# Side-chain replacements in a minibinder directed at a DUF7282 domain-containing protein

Target, a DUF7282 domain-containing protein: MMTKFMASAFVSATLLAGASLAQADMHPQVWADDQSTANGTVSAEKVMANSNGWLVVHRTDDSMKPGPVVGHAPLKKGKNMDVTALLTEDVSSGDQLMLMVHSEEGGMETGVFEYTLGASEDGPIKMDGNLVMTTITAQ

Starting binder: MKILYFRVNQKTLEPEIIEADSVFDDELIEYYFNYAKTLIKIAKKKGLKIKEVIIKEDGSILIEFLN

The predicted pose of the binder on its target:
Amino acid sequence: MMTKFMASAFVSATLLAGASLAQADMHPQVWADDQSTANGTVSAEKVMANSNGWLVVHRTDDSMKPGPVVGHAPLKKGKNMDVTALLTEDVSSGDQLMLMVHSEEGGMETGVFEYTLGASEDGPIKMDGNLVMTTITAQ
Amino acid sequence: MKILYFRVNQKTLEPEIIEADSVFDDELIEYYFNYAKTLIKIAKKKGLKIKEVIIKEDGSILIEFLN
């Protein structure tokens, strides 16, 4: 008969320790649709982030190059639902916005967004050489 | 539901923690607290007053303004 000391099967459950399964969850991506910005906000329906970071709202155009930042919102590691950014300026119907994942790393203070174009602090995340973002048109 | 709830003190323009459910660890609380301070600054420049900021465990963010 097995004794209580056969809890060595419990020790064998060290398989719960040291597994690097967290990286399988870290497929960063942004989901957002065209939407009205008349209330001064813009939202991503869902964002997957592989670290604490930022959803950053850039102006853009048909060139699909990120322009000036006009808003940001925090991302926690993992799944983020209904991420809403307060826009720093008016965005007109027909304007194009790029919602992009940026890192938190390199900032001076946790929870403080420090990015400027060309700066290394809180810069954009790339996956396989591509920016993690989606483009929307303000309605 | 599980939330992190900031009310904005209108005299100091600082967020105050009203509720922080245990799913929000100290690092996340600091992260969102500092963001709430930034939101207050942005809103002030736009002539808006923030009443409260609520973060849900799913990462969604509700910003309530004063009329």
């Amino acid at each position: 008969m097995m004794t209580k000391f056969m809890a060595s099967a419990f020790v064998s459950a060290t398989l719960l320790a040291g597994a690097s399964l967290a990286q399988a969850d870290m497929h960063p991506q942004v989901w957002a649709d065209d939407q009205s910005t008349a209330n001064g906000t813009v939202s991503a329906e869902k964002v997957m982030a592989n670290s604490n970071g930022w959803l950053v709202v850039h102006r853009t155009d048909d060139s699909m190059k990120p322009g000036p930042v006009v808003g940001h919102a925090p991302l926690k590691k993992g799944k983020n639902m209904d991420v809403t950014a307060l826009l720093t300026e008016d965005v007109s119907s027909g304007d194009q916005l790029m919602l992009m994942v940026h890192s938190e790393e390199g900032g001076m203070e946790t929870g403080v967004f420090e990015y400027t174009l060309g700066a290394s602090e809180d810069g954009p995340i790339k996956m396989d050489g591509n920016l993690v973002m989606t483009t929307i048109t303000a309605q | 539901m599980k939330i992190l709830y900031f009310r904005v003190n209108q005299k100091t323009l600082e967020p105050e923690i009203i509720e922080a459910d245990s799913v929000f660890d100290d690092e996340l609380i600091e992260y969102y607290f500092n963001y709430a301070k930034t939101l207050i600054k942005i809103a002030k420049k736009k002539g808006l007053k923030i009443k409260e900021v609520i973060i849900k465990e799913d990462g969604s963010i509700l910003i309530e303004f004063l009329n």

All structures and outcomes below were computed with a structural model and, however plausible, have not been checked by experiment.

## Helix 1 and strand 4 of the binder

The first variant carried Y31V. In the starting design, the initial reference, Y31 of helix 1 lay against target N52, G53, W54, P74, E104, T110 and G111, and hydrogen-bonded to the backbone of G53 and L75. Predicted binding was improved, and the variant became the reference. V31 touched only G111, while binder E30 gained contact with target T110 and binder Y35 lost some of its contacts. The contacts did not explain the gain, although the tyrosine may have fitted with some strain.

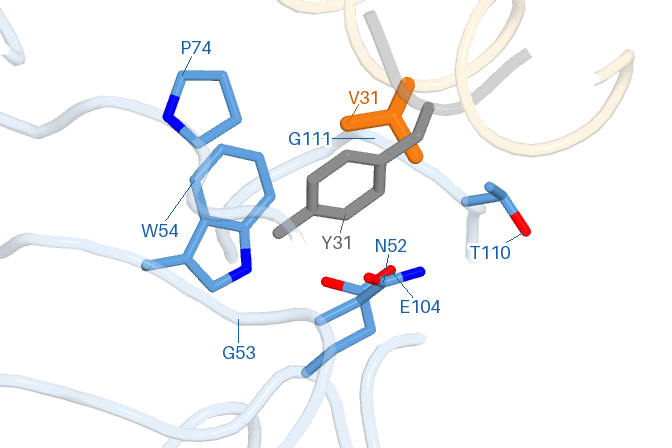
Y31V, with the old side chain in gray, the new one in orange and target residues, including W54, P74 and G111, in blue. Dashes in these pictures mark polar contacts in a single prediction; the description keeps to bonds found in a majority of the models.

I63V shortened a residue of strand 4 that only grazed target T84 and L86. This variant was predicted to bind much more weakly and was set aside. V63 made no persistent contact with the target. So small a change at the interface hardly accounted for the loss, and I63 may have mattered for the binder's own packing.

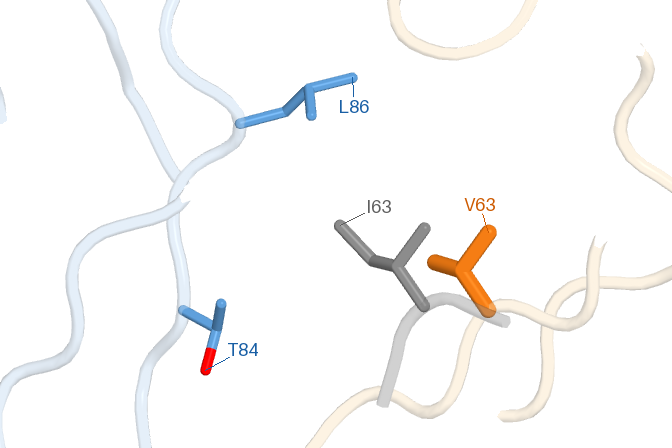
I63V beside target T84 and L86.

L39M+I63H replaced the same isoleucine together with a helix leucine that rested on target L86. The result was a poorer predicted binder, and the reference stood. M39 still met L86 and H63 reached T84, but binder Y35 and I61 lost hydrogen bonds to target H72 and T84, respectively, and binder F65 left L86. Either replacement could have disturbed these neighbours.

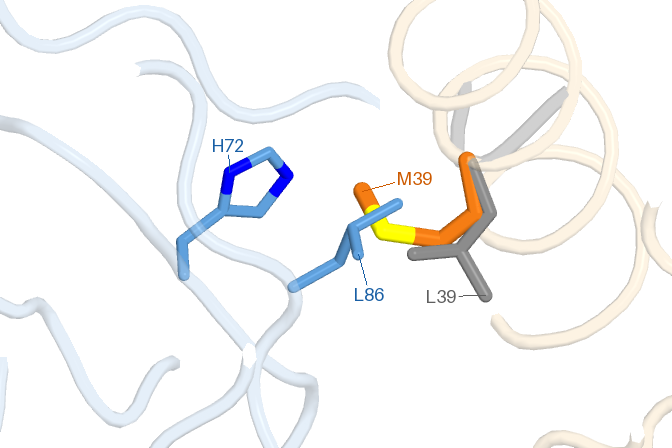
L39M with target H72 and L86.

In Y35L+A43I, both replacements fell in helix 1. Y35 had packed against target H72, A73 and P74 and hydrogen-bonded to the backbone of H72 and T84, whereas A43 had only brushed L86. The pair was predicted to be severely damaging and was discarded. The model could not place this binder reliably. Leucine lacks the flat ring and hydroxyl of tyrosine, a plausible cause, but crowding by I43 could not be excluded.

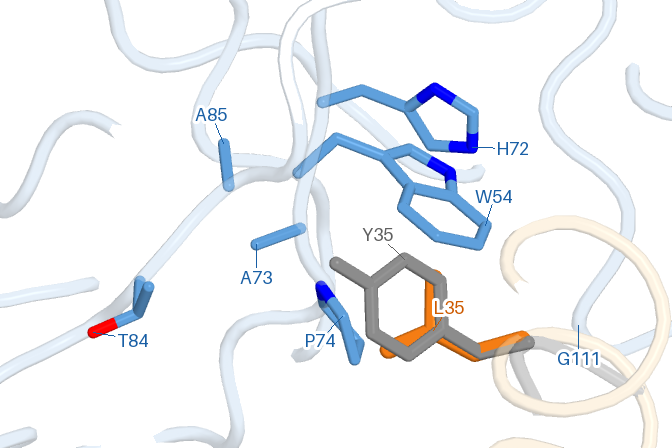
Y35L, laid onto the earlier design's pose, near target W54, H72, A73 and P74.

I63A removed most of the side chain that skirted target T84 and L86. Predicted binding was reduced, and isoleucine was retained. A63 had no lasting target contact. Binder E57 gained a backbone hydrogen bond to target K76, but binder E30, I42 and I61 lost contacts with T110, T88 and D82, respectively. These scattered changes were consistent with a supporting role for I63, though they did not explain why alanine cost less than valine.

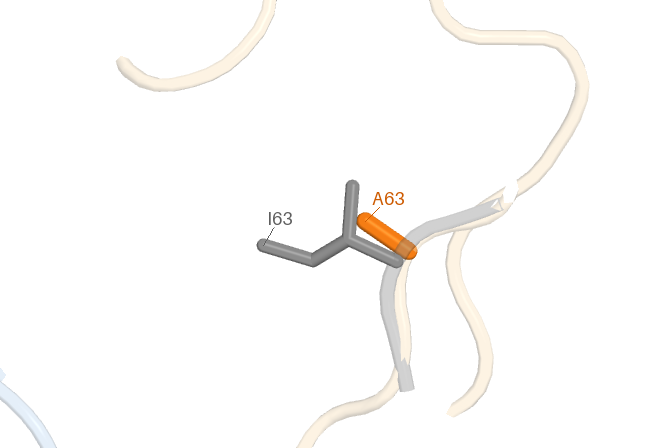
I63A, with the old binder laid onto the new pose and no target residue close enough to be drawn.

## The strand pairing and the surface around target W54

D58Y+I61N altered a binder loop and the following strand. D58 had touched target M81 and shared a backbone hydrogen bond with it, while I61 had packed on P74 and bonded through its backbone to D82 and T84. Predicted binding was essentially unchanged, so the reference was kept. Y58 preserved the backbone bond to M81. N61 lost P74 and D82, but touched T84 and hydrogen-bonded to its backbone. Main-chain bonding depends little on side-chain identity, which may explain the tolerance at 58, while the polar asparagine may have offset its losses at T84.

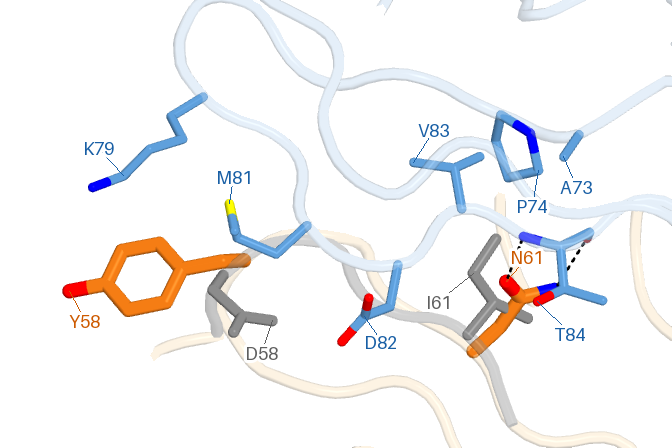
I61N and D58Y alongside target P74, M81, D82 and T84.

The next variant was V31H+L39A, in which the outgoing valine had touched target G111 and the leucine target L86. It was predicted to bind more tightly and became the new reference. H31 spread across N52, G53, W54, P74 and G111, hydrogen-bonding to E104 and to the backbone of G53 and L75. A39 scarcely reached L86. Binder Y35 regained target W54, although the contacts of binder Y35, I61 and F65 that had lapsed in L39M+I63H lapsed here too. A compact polar ring probably suited the site around W54, but its contribution was not separated from that of A39.

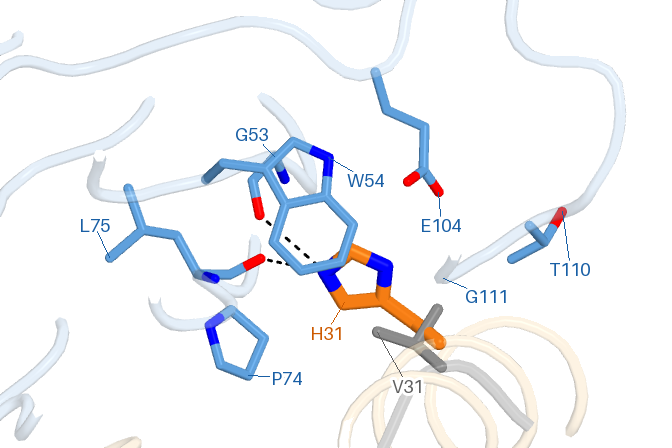
V31H among target G53, W54, P74, L75 and E104.

Y35R exchanged a ring that now lay on target W54, H72 and P74, at a position whose backbone bonded to G111. This was a far poorer predicted binder and was not pursued. No dependable binding arrangement emerged. As a single replacement, it showed the sensitivity of position 35 directly, and a flexible, charged arginine was probably ill suited to lying against the target's rings.

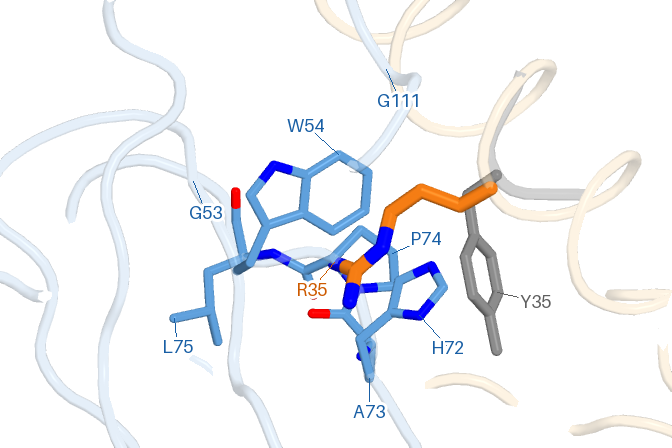
Y35R, laid onto the earlier design's pose, near target W54, H72, P74 and G111.

In N34Y+D58M, the loop aspartate at target M81 was replaced along with N34, which had touched target G111 and V112 and hydrogen-bonded to the backbone of T110. The combination was predicted to be damaging and was dropped. Y34 only skimmed T110. M58 kept its hold on M81 and added K79, and binder T38 reached target H72. Loss of the short amide's hydrogen bond was the likelier cause, since position 58 had accepted tyrosine in another pair, but neither replacement was tested alone.

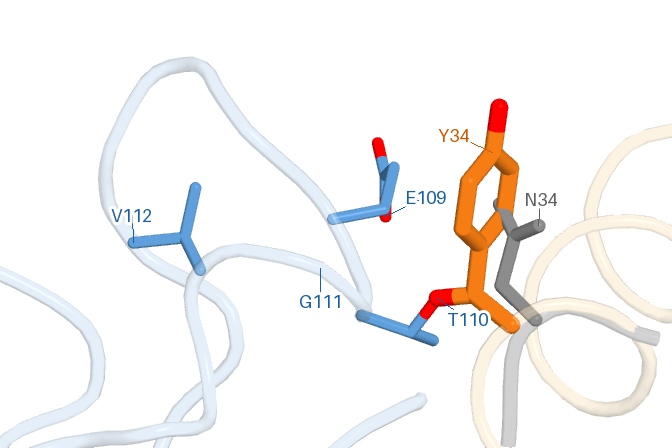
N34Y next to target T110, G111 and V112.

## The margins of the interface

I42E introduced a charge where the helix packed against target L86 and T88. The variant was predicted to bind more weakly, leaving the reference in place. E42 formed no stable contact, and the binder shifted on the target. A carboxylate is costly to remove from water and was presumably a poor partner for L86.

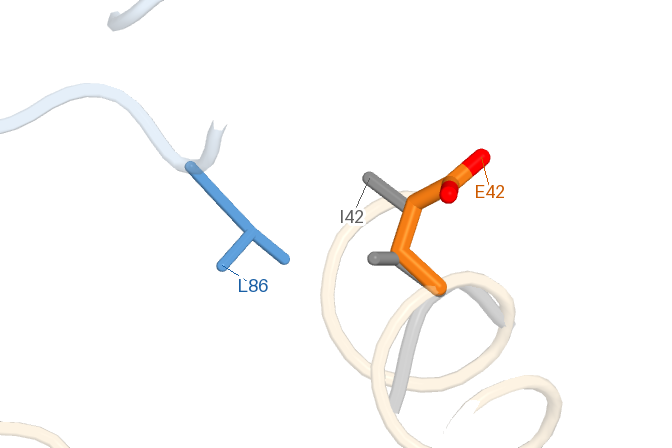
I42E near target L86, with the old binder laid onto the new pose.

E57D shortened a loop residue that made only slight contact with target K76. The replacement was predicted to be tolerated, with no clear gain, and was not adopted. D57 remained at the fringe of K76, and binder K46 gained a hydrogen bond to the backbone of target G40. Conserving the charge at a peripheral position probably changed little.

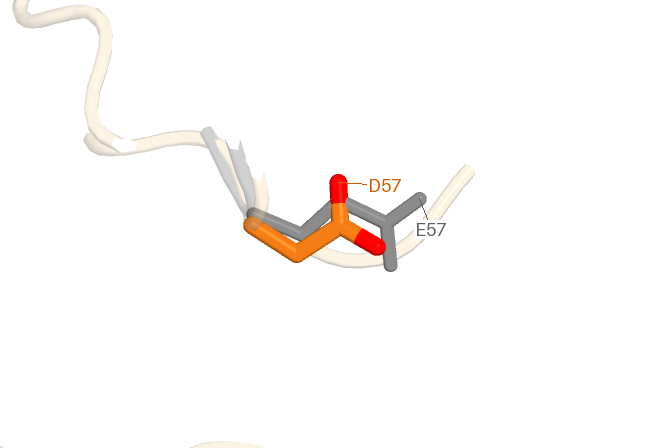
E57D, with no target residue close enough to be drawn.

L28R+E30L changed the early part of helix 1, where L28 touched target K76 and E30 touched target T110. Predicted binding was reduced, and neither replacement was kept. Both new side chains met the same partners as before, so the contacts offered no explanation. Repulsion between R28 and K76 was one possibility, as was an unfavorably exposed L30.

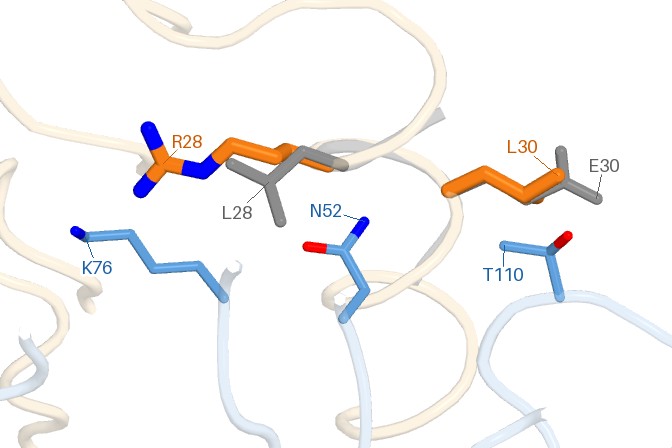
L28R and E30L with target N52, K76 and T110.

## The middle of helix 1 and its surroundings

H31F+Y35W replaced both rings that faced target W54 and P74. H31 had also hydrogen-bonded to G53, L75 and E104, and Y35 had also touched H72 and bonded to G111 through its backbone. The pair was predicted to be advantageous and was carried forward as the reference. F31 gave up the hydrogen bonds but covered N52, G53, W54, P74, E104, T110 and G111. W35 packed on W54, A73 and P74, kept the G111 bond and hydrogen-bonded to the backbone of H72. Binder I61 recovered its bond to target T84, while binder N34 lost V112. Broader nonpolar packing, with the indole NH available as a donor, may have outweighed the lost bonds, although neither ring could be credited alone.

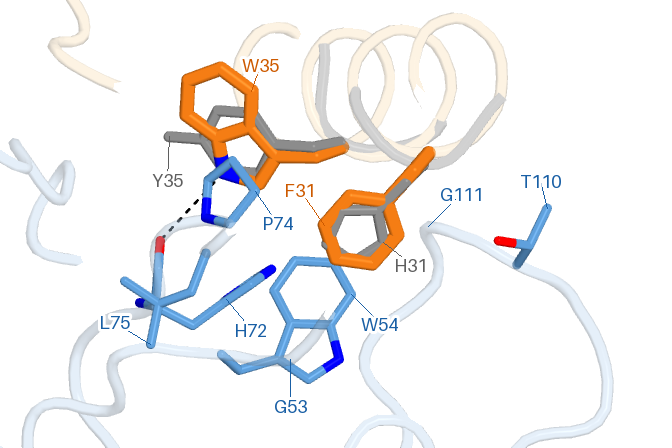
H31F and Y35W against target W54, H72, P74 and G111.

A43E+S60H involved an alanine at the edge of target L86 and a strand serine that touched target D82 and paired with the backbone of M81. The variant was a poorer predicted binder and was rejected. H60 reproduced the serine's contacts and E43 packed on L86, while binder F31 and I63 gained L75 and L86, respectively. However, binder W35 lost its bond to H72, and binder I42 and K46 lost packing on L86 and L87. Glutamate may have unsettled this nonpolar patch, though a contribution from H60 remained possible.

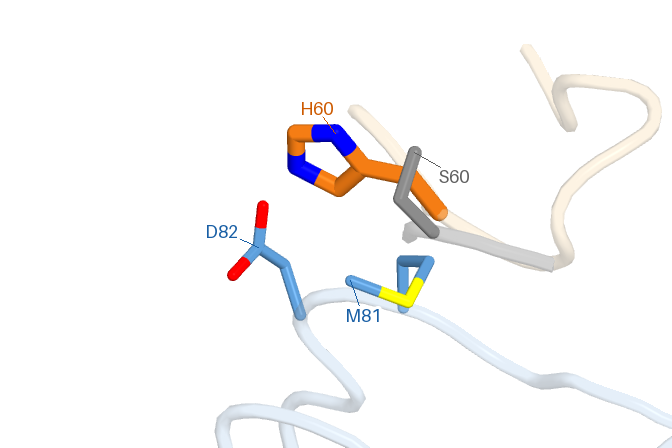
S60H beside target M81 and D82.

E19K+A36V changed residues in strand 2 and helix 1, neither in regular contact with the target. Predicted binding was about the same, and the reference did not change. Both new side chains stayed clear of the target, probably explaining the neutral result, although binder L28 lost contact with target K76.

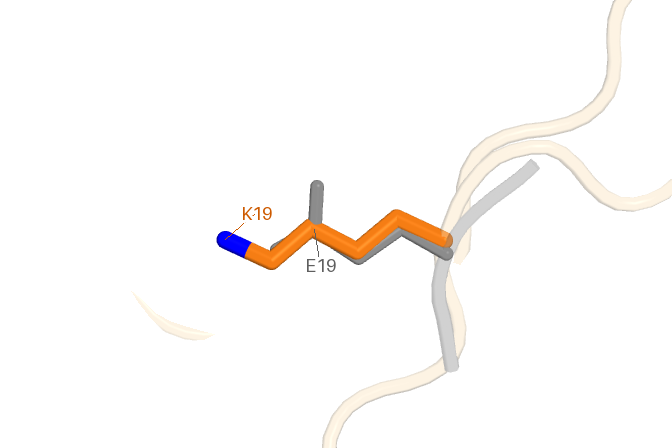
E19K, with no target residue near enough to be shown.

W35Y+A36I restored tyrosine where tryptophan had met target W54, H72, A73, P74 and G111, and enlarged the adjacent alanine, which had no steady partner on the target. Predicted binding was greatly reduced, and the variant was discarded. Y35 occupied much the same site but lacked the hydrogen bond to H72, I36 did not engage the target, and binder I61 lost its bond to T84. Because tyrosine had served in earlier references, the size of the loss was not readily explained. Isoleucine may have strained the binder's fold, or F31 may have needed tryptophan beside it.

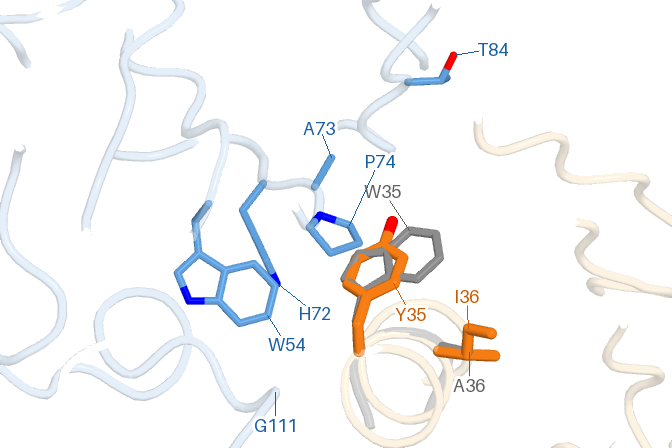
W35Y and A36I near target W54, H72, P74 and T84.

## The interface as a whole

The best design was the reference established by H31F+Y35W, which differed from the start by Y31F+Y35W+L39A. It was a far better predicted binder than the starting design, and its interface was modelled with confidence.

Final binder: MKILYFRVNQKTLEPEIIEADSVFDDELIEFYFNWAKTAIKIAKKKGLKIKEVIIKEDGSILIEFLN

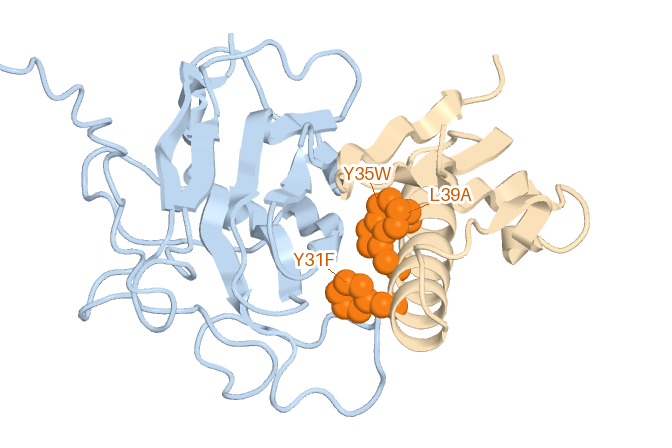
The final complex, with the target in pale blue, the binder in pale orange and the side chains that differ from the start as orange spheres.

The predictions favored a pair of aromatic binder residues over target W54, P74 and G111, with phenylalanine at 31 and tryptophan at 35 the best combination tried. Position 31 accepted varied side chains, whereas designs with leucine or arginine at 35 had no reliable placement. Nearby, the predictions favored keeping the short amide of N34 against the backbone of target T110. Toward target L86, L87 and T88, they favored a nonpolar residue at binder position 42, accompanied in the best design by K46 and F65, with alanine sufficient at 39. Binder positions 58, 60 and 61 supplied backbone hydrogen bonds to target M81, D82 and T84, and the bond to M81 survived changes of side chain.

The computed results argued against glutamate at 42 and against replacing I63, despite its slight contact with the target. More tentatively, since these came only in pairs, they disfavored larger residues at 43, isoleucine at 36, and arginine at 28 combined with leucine at 30.